A tryptophan lies among methionine, leucine and phenylalanine side chains on a largely helical surface of the target, a DUF2949 domain-containing protein from Cyanophyceae. Polar and acidic residues complete the site, which is engaged here by a minibinder of 83 residues. Every structure and effect described is a prediction, and none rests on a binding measurement.

Target sequence: MPSQRQKQLIEFLQTELAVSSEAIAMGLRKAGQTTNLLPMALWQYGLVSTEQLSQIFDWLEEFGPAAP

Starting binder sequence: SLYGTLQQIAKDAVDEFVKNNPEHMKDPKFREALKGIQGMMADLIDLMEAEIKEKAGDDEEAIRSYEKLLRRMFKDMLESLTQ

Folding the sequences together gives this model.
Amino acid sequence: MPSQRQKQLIEFLQTELAVSSEAIAMGLRKAGQTTNLLPMALWQYGLVSTEQLSQIFDWLEEFGPAAP
Amino acid sequence: SLYGTLQQIAKDAVDEFVKNNPEHMKDPKFREALKGIQGMMADLIDLMEAEIKEKAGDDEEAIRSYEKLLRRMFKDMLESLTQ
Repeated sequence: MPSQRQKQLIEFLQTELAVSSEAIAMGLRKAGQTTNLLPMALWQYGLVSTEQLSQIFDWLEEFGPAAP
Repeated sequence: SLYGTLQQIAKDAVDEFVKNNPEHMKDPKFREALKGIQGMMADLIDLMEAEIKEKAGDDEEAIRSYEKLLRRMFKDMLESLTQ
């Protein structure tokens, strides 16, 4: 089940990085439906650039300890 | 070597994770899942080496930034085992 944080990550991908819903779905399939593996899967399969991957990790660090 | 550096990043990440998760390591299913993650990490080393050679060349600052990115990715992958 997606948590609030998982939903927020997916929203960030779509709205800030313009990652398509199809790419996100493919990344989730490759990650075994585990959002913790989603950034790795997106990068591994060429669905995001290394710059975008850095932005994903920056976002994740900003959210751990607090919400936006 | 570049490859050797990337391998060391993976080894350091796994060693730290194992050290921080001693009770989980008693579970054979957990150890098998960790092996799966390590296999995925090995594939990513090959990809990151190729990316660094193509995009960074000899730019040491760029190389270090890619290495940092790989460390962040490995940490995230390992933490998936405990989420």

The binder's third helix lies against target Met40, Trp43 and Gln44, while its fourth reaches from target Thr50 past Phe57 to Asn36. Replacements always refer to the binder, and each mutant is built from and compared with the incumbent, the best design so far.

With E51D and R72L, predicted affinity decreases. Binder Arg72, in the fourth helix, rests against target Phe57, hydrogen-bonds to its backbone and forms salt bridges with target Asp58 and Glu61. Leucine keeps only the nonpolar contact, and binder Gln83 also leaves target Asn36. Binder Asp51 hydrogen-bonds to target Thr50, which the glutamate simply touched, but this apparently cannot compensate.

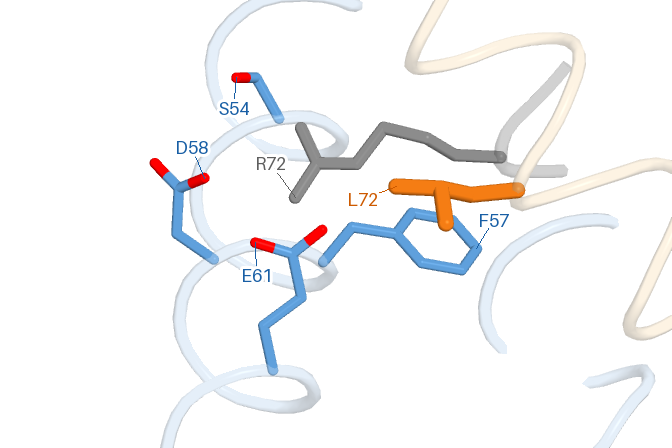
R72L beside target Phe57, Asp58 and Glu61, with the old side chain in gray, the new in orange and target residues in blue. Each close-up shows one of several predicted models, with close polar atoms joined by dashes; the text goes by what most predictions agree on, which may be fewer bonds.

Pairing E51D with M73Q makes the design far less likely to bind, by the model. No reliable complex emerges. In the incumbent, binder Met73 sits among target Met40, Trp43 and Phe57, where a glutamine amide would probably shed water without finding hydrogen-bond partners. The shortened acid facing target Thr50 may also contribute.

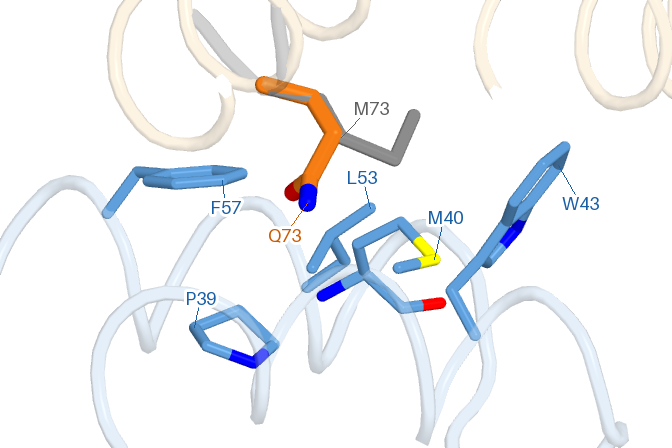
M73Q overlaid on the incumbent's pose, with target Met40, Trp43 and Phe57.

For M48I with R72I, predicted binding is much weaker. The mutant cannot be placed with confidence, so only the old contacts offer clues. Isoleucine cannot reproduce the salt bridges of binder Arg72, and its branching may fit target Trp43 less well than the flexible binder Met48 does.

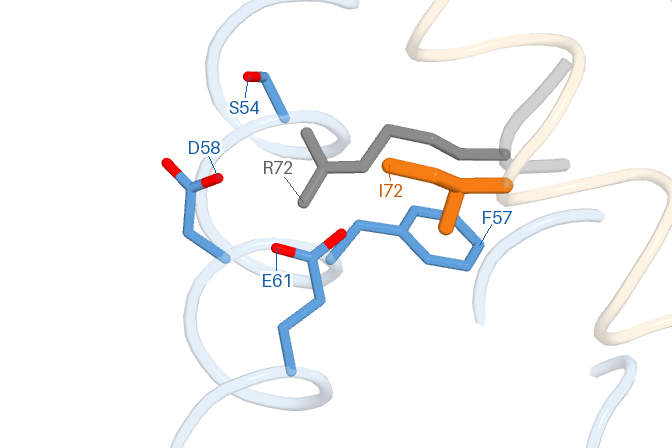
R72I near target Phe57, Asp58 and Glu61.

When L44E, M73L and Q83H are combined, predicted affinity decreases sharply. The arrangement of the complex becomes uncertain. Binder Leu44, in the third helix, had covered target Met40, Trp43 and Gln44, and a charge on this largely nonpolar patch is a plausible cause. Its effect cannot be separated from those of the changes at binder Met73 and at the terminal Gln83, beside target Asn36.

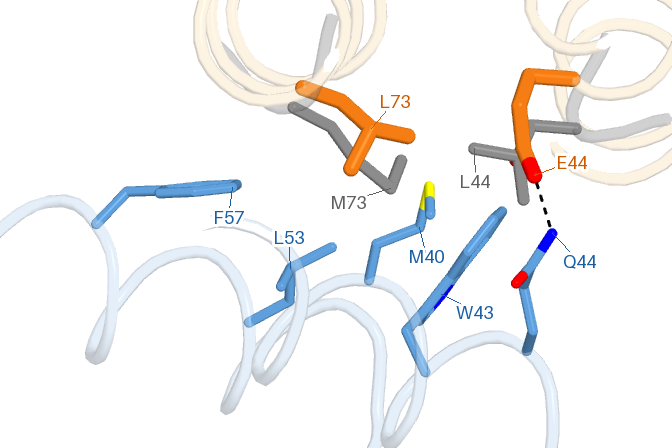
L44E and M73L with target Met40, Trp43, Gln44 and Phe57.

The mutant bearing L69V, R72K and E79A is predicted to bind far more weakly. It has no dependable bound structure. Binder Leu69 spans target Thr50, Leu53, Ser54 and Phe57, a reach that valine may lack, while lysine keeps arginine's charge without its broad hydrogen-bonding group. Binder Glu79 had only grazed target Asn36.

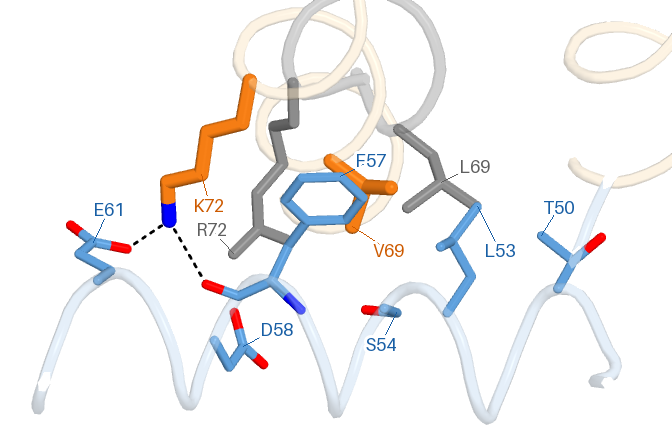
R72K and L69V with target Thr50, Leu53, Phe57, Asp58 and Glu61.

E51H, L69Q and S80R together make predicted binding much weaker. No binding mode is well defined. Glutamine puts a polar group where binder Leu69 met target Leu53 and Phe57, and arginine may crowd the space that binder Ser80 occupied beside target Asn36 and Leu37. The role of the histidine near target Thr50 is unresolved.

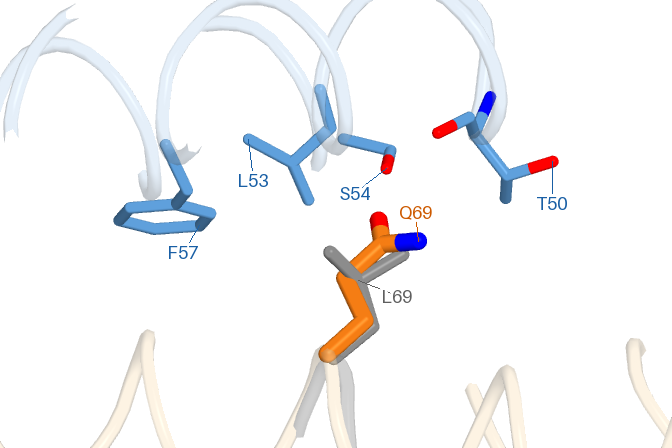
L69Q overlaid on the incumbent's pose, with target Thr50, Leu53, Ser54 and Phe57.

With L44I and E79D, predicted affinity increases. Binder Ile44 meets target Met40, Trp43 and Gln44 just as leucine did, and binder Asp79 gives up a marginal contact with target Asn36. The contacts do not explain the gain, and neither replacement can be credited alone. Both pass into the new incumbent.

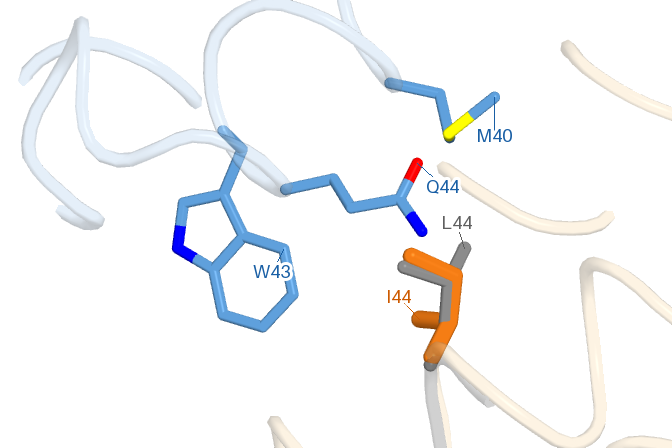
L44I against target Met40, Trp43 and Gln44.

By the model, the mutant with I37D and L47F is far less likely to bind. Its position on the target is unsettled. In the third helix, binder Ile37 had touched target Leu37, a poor neighbour for aspartate, and binder Leu47 had lain against target Trp43 and Gln44, where a phenyl ring may be too bulky.

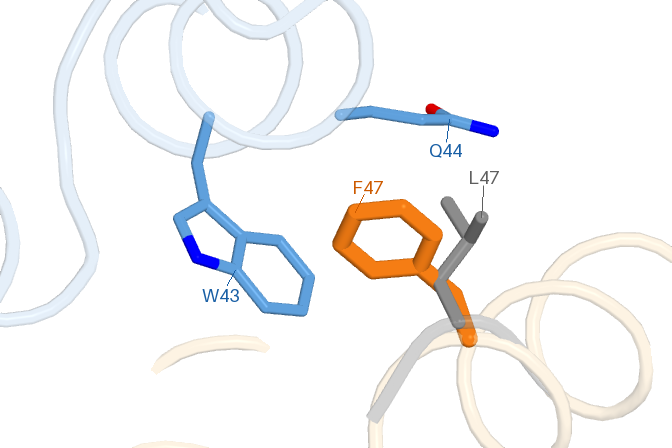
L47F beside target Trp43 and Gln44.

R72H with S80D gives weaker predicted binding. Binder His72 touches target Phe57 and hydrogen-bonds to Glu61, but lacks arginine's salt bridges and backbone bond. Binder Asp80 retains serine's neighbours and adds a hydrogen bond to target Thr34, while binder Glu51 exchanges packing for a hydrogen bond at target Thr50. Meanwhile, binder Leu69 loses target Thr50 and Leu53. The new bonds seem not to repay these losses.

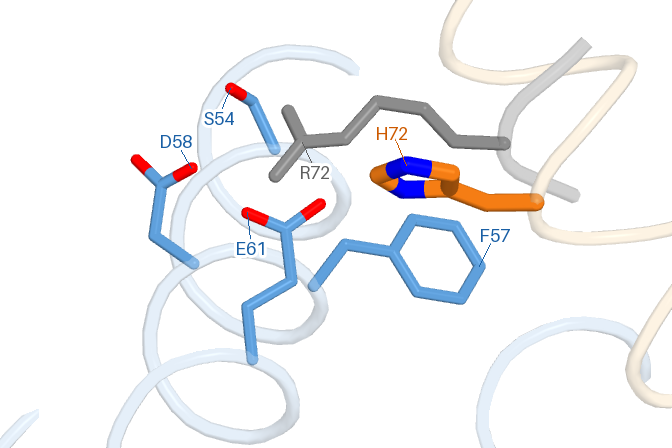
R72H with target Phe57, Asp58 and Glu61.

With I44F and M77L, predicted affinity decreases greatly. Binder Phe44 keeps isoleucine's partners, but Leu77, in the fourth helix, reaches only target Met40, where methionine also met Leu37. Elsewhere, binder Asp76 moves from target Phe57 to Met40, binder Leu69 and Gln83 lose target Thr50 and Asn36 respectively, and binder Glu51 gains a hydrogen bond to that threonine. Such scattered changes suggest that the new shapes disturb how the helices are seated.

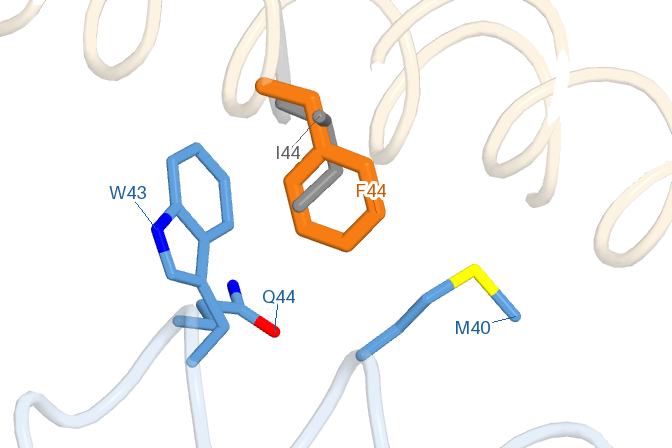
I44F against target Met40, Trp43 and Gln44.

Combining L47M with L69Y leaves the design far less likely to bind, by the model. No trustworthy complex is found. Tyrosine may be too large for the place binder Leu69 holds against target Leu53 and Phe57, and methionine may fit target Trp43 and Gln44 less snugly than binder Leu47.

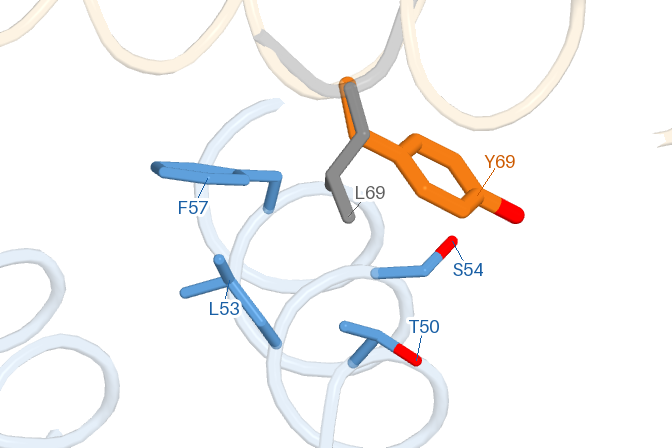
L69Y overlaid on the incumbent's pose, with target Thr50, Leu53, Ser54 and Phe57.

The mutant carrying I44V and M77I is predicted to bind more weakly. Binder Val44 retains target Met40 but no longer reaches Trp43 or Gln44, whereas binder Ile77 preserves methionine's contacts with target Leu37 and Met40. Valine's shorter reach is the likelier explanation, although it is not tested alone.

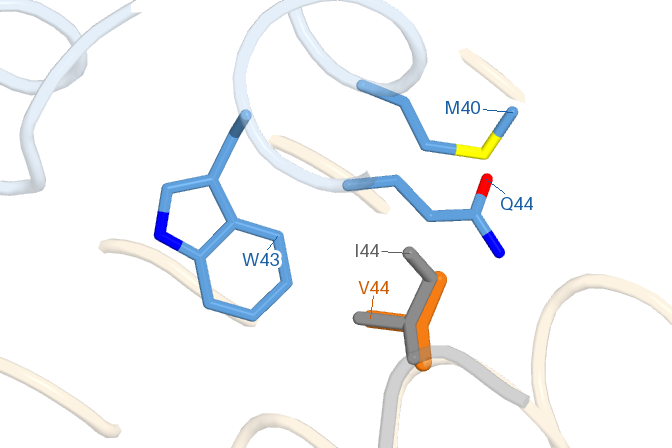
I44V with target Met40, Trp43 and Gln44.

After R72K and S80K, predicted binding is much weaker. Binder Lys72 still touches target Phe57 and pairs with Glu61, but loses the Asp58 salt bridge and the backbone hydrogen bond. Binder Lys80 keeps target Leu37 and drops Asn36. The binder also shifts, drawing its Ile44 away from target Trp43 and Gln44 and its Leu69 from target Thr50. Positive charge alone seems not to substitute for arginine, though the second lysine may share the blame.

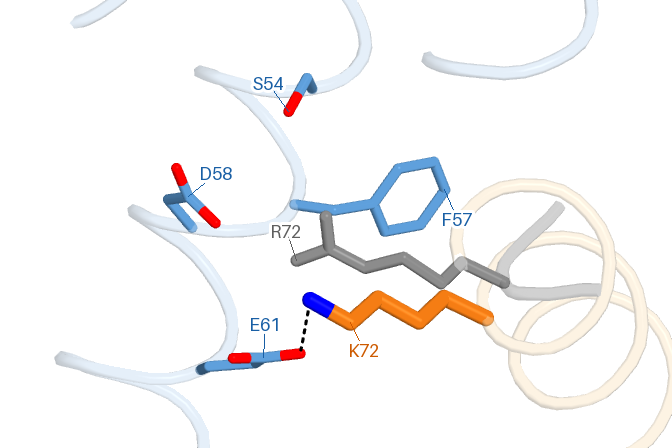
R72K with target Phe57, Asp58 and Glu61.

The mutant with D43E and D76S is predicted to bind more tightly. In the third helix, binder Asp43 scarcely reached target Gln44, whereas the longer glutamate hydrogen-bonds to it. In the fourth, binder Asp76 lay against target Phe57, and serine instead bonds to the backbone of target Asn36. Either new bond may help, as may removing a charge from beside the aromatic ring. This mutant becomes the incumbent.

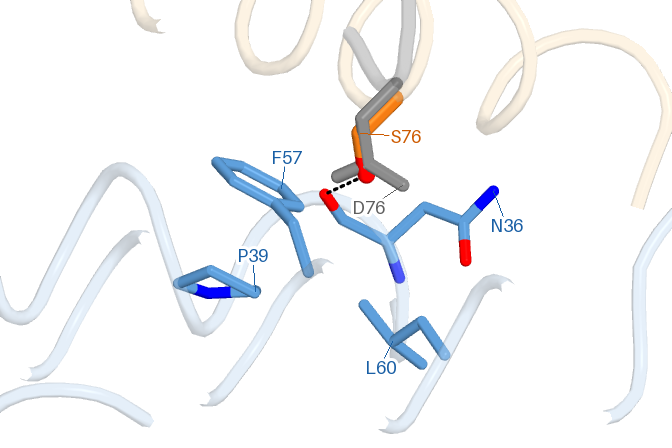
D76S with target Asn36 and Phe57.

E43K with M73L leaves predicted affinity about the same. Binder Lys43 loses the hydrogen bond to target Gln44, and binder Leu73 keeps target Met40 and Phe57 but not Trp43. Neither lost contact appears essential here, which strengthens the suspicion that L44E drove the decline when it accompanied M73L earlier. The incumbent is retained.

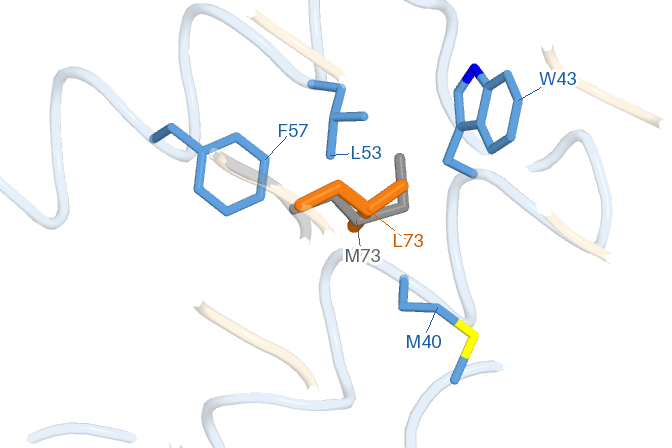
M73L among target Met40, Trp43 and Phe57.

When M40K, Y66K and Q83S are introduced, predicted binding is stronger. Binder Met40, in the third helix, had touched target Leu37 and Met40, and lysine only brushes the latter. Binder Lys66, in the fourth, largely gives up tyrosine's contact with target Thr50, and the binder's last residue stays on the fringe of target Asn36. Binder Met73 newly reaches target Leu53, perhaps reflecting closer seating, but the contacts at the replaced positions do not explain the gain. All three replacements are carried forward.

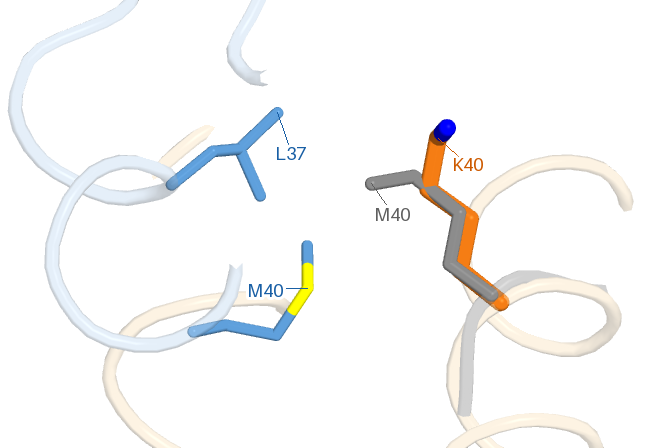
M40K in the binder, near target Leu37 and Met40.

With K40R and S76A, predicted binding is essentially unchanged. Binder Arg40 lies against target Met40 and adds hydrogen bonds to target Gln44 and the backbone of target Lys30. Binder Ala76 loses serine's bond to target Asn36, along with most of the contact serine makes with Phe57 in the incumbent. The gain and loss may cancel, and neither replacement is kept.

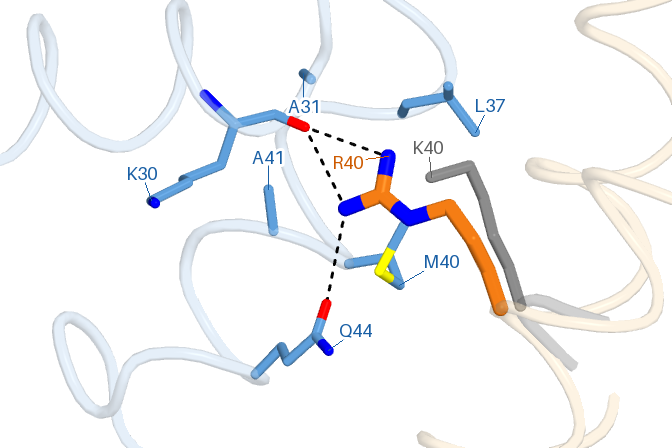
K40R with target Lys30, Met40 and Gln44.

For L69R with S80A, predicted affinity decreases steeply. The complex is no longer reliably defined. Arginine brings length and charge to the spot where binder Leu69 met target Leu53 and Phe57, probably a poor match. Removing the hydroxyl of binder Ser80, beside target Leu37, may also matter.

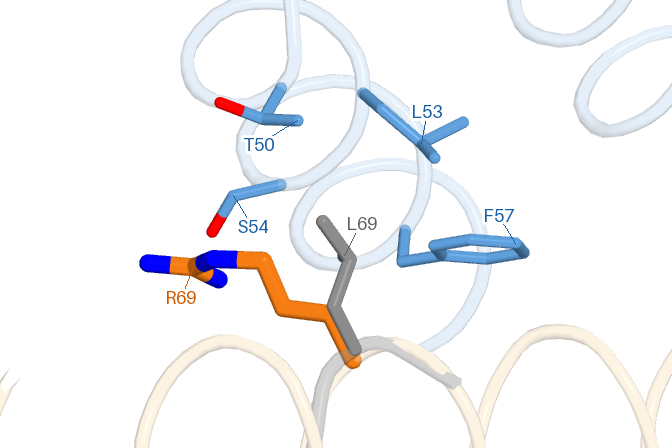
L69R overlaid on the incumbent's pose, with target Thr50, Leu53, Ser54 and Phe57.

The best design overall therefore carries M40K, D43E, L44I, Y66K, D76S, E79D and Q83S. It is predicted to bind far more tightly than the starting design, with a confidently modelled interface.

Final binder sequence: SLYGTLQQIAKDAVDEFVKNNPEHMKDPKFREALKGIQGKMAEIIDLMEAEIKEKAGDDEEAIRSKEKLLRRMFKSMLDSLTS

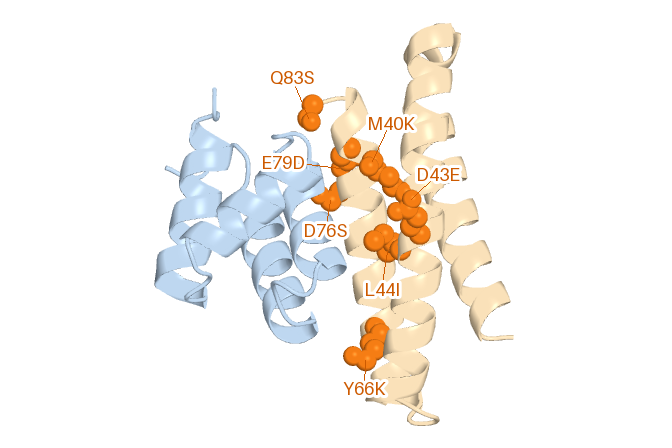
The final complex, with the target in pale blue, the binder in pale orange and side chains that differ from the start as orange spheres.

The predictions favor a binder that covers the target's nonpolar patch with medium-sized, nonaromatic hydrophobic side chains. Binder Ile44, Leu47 and Met48 gather around target Trp43, binder Leu69 and Met73 meet target Leu53 and Phe57, and binder Met77 covers target Leu37 and Met40. Leucine appears tolerable at binder position 73, but every mutant that alters Leu69 has much weaker predicted binding. At the acidic edge, arginine is favored at binder position 72, where it engages target Phe57, Asp58 and Glu61 at once. Around this core, the best design uses Glu43 and Ser76 for hydrogen bonds, Glu51 against target Trp43 and Thr50, and the small Ser80 beside target Leu37.

Because replacements always come in groups, the cautions are inferences. The predictions argue against charged or polar groups in the hydrophobic core, aromatic rings at binder positions 44, 47 and 69, shortening to valine at 44 or 69, charged side chains at 80, and giving up the arginine at 72.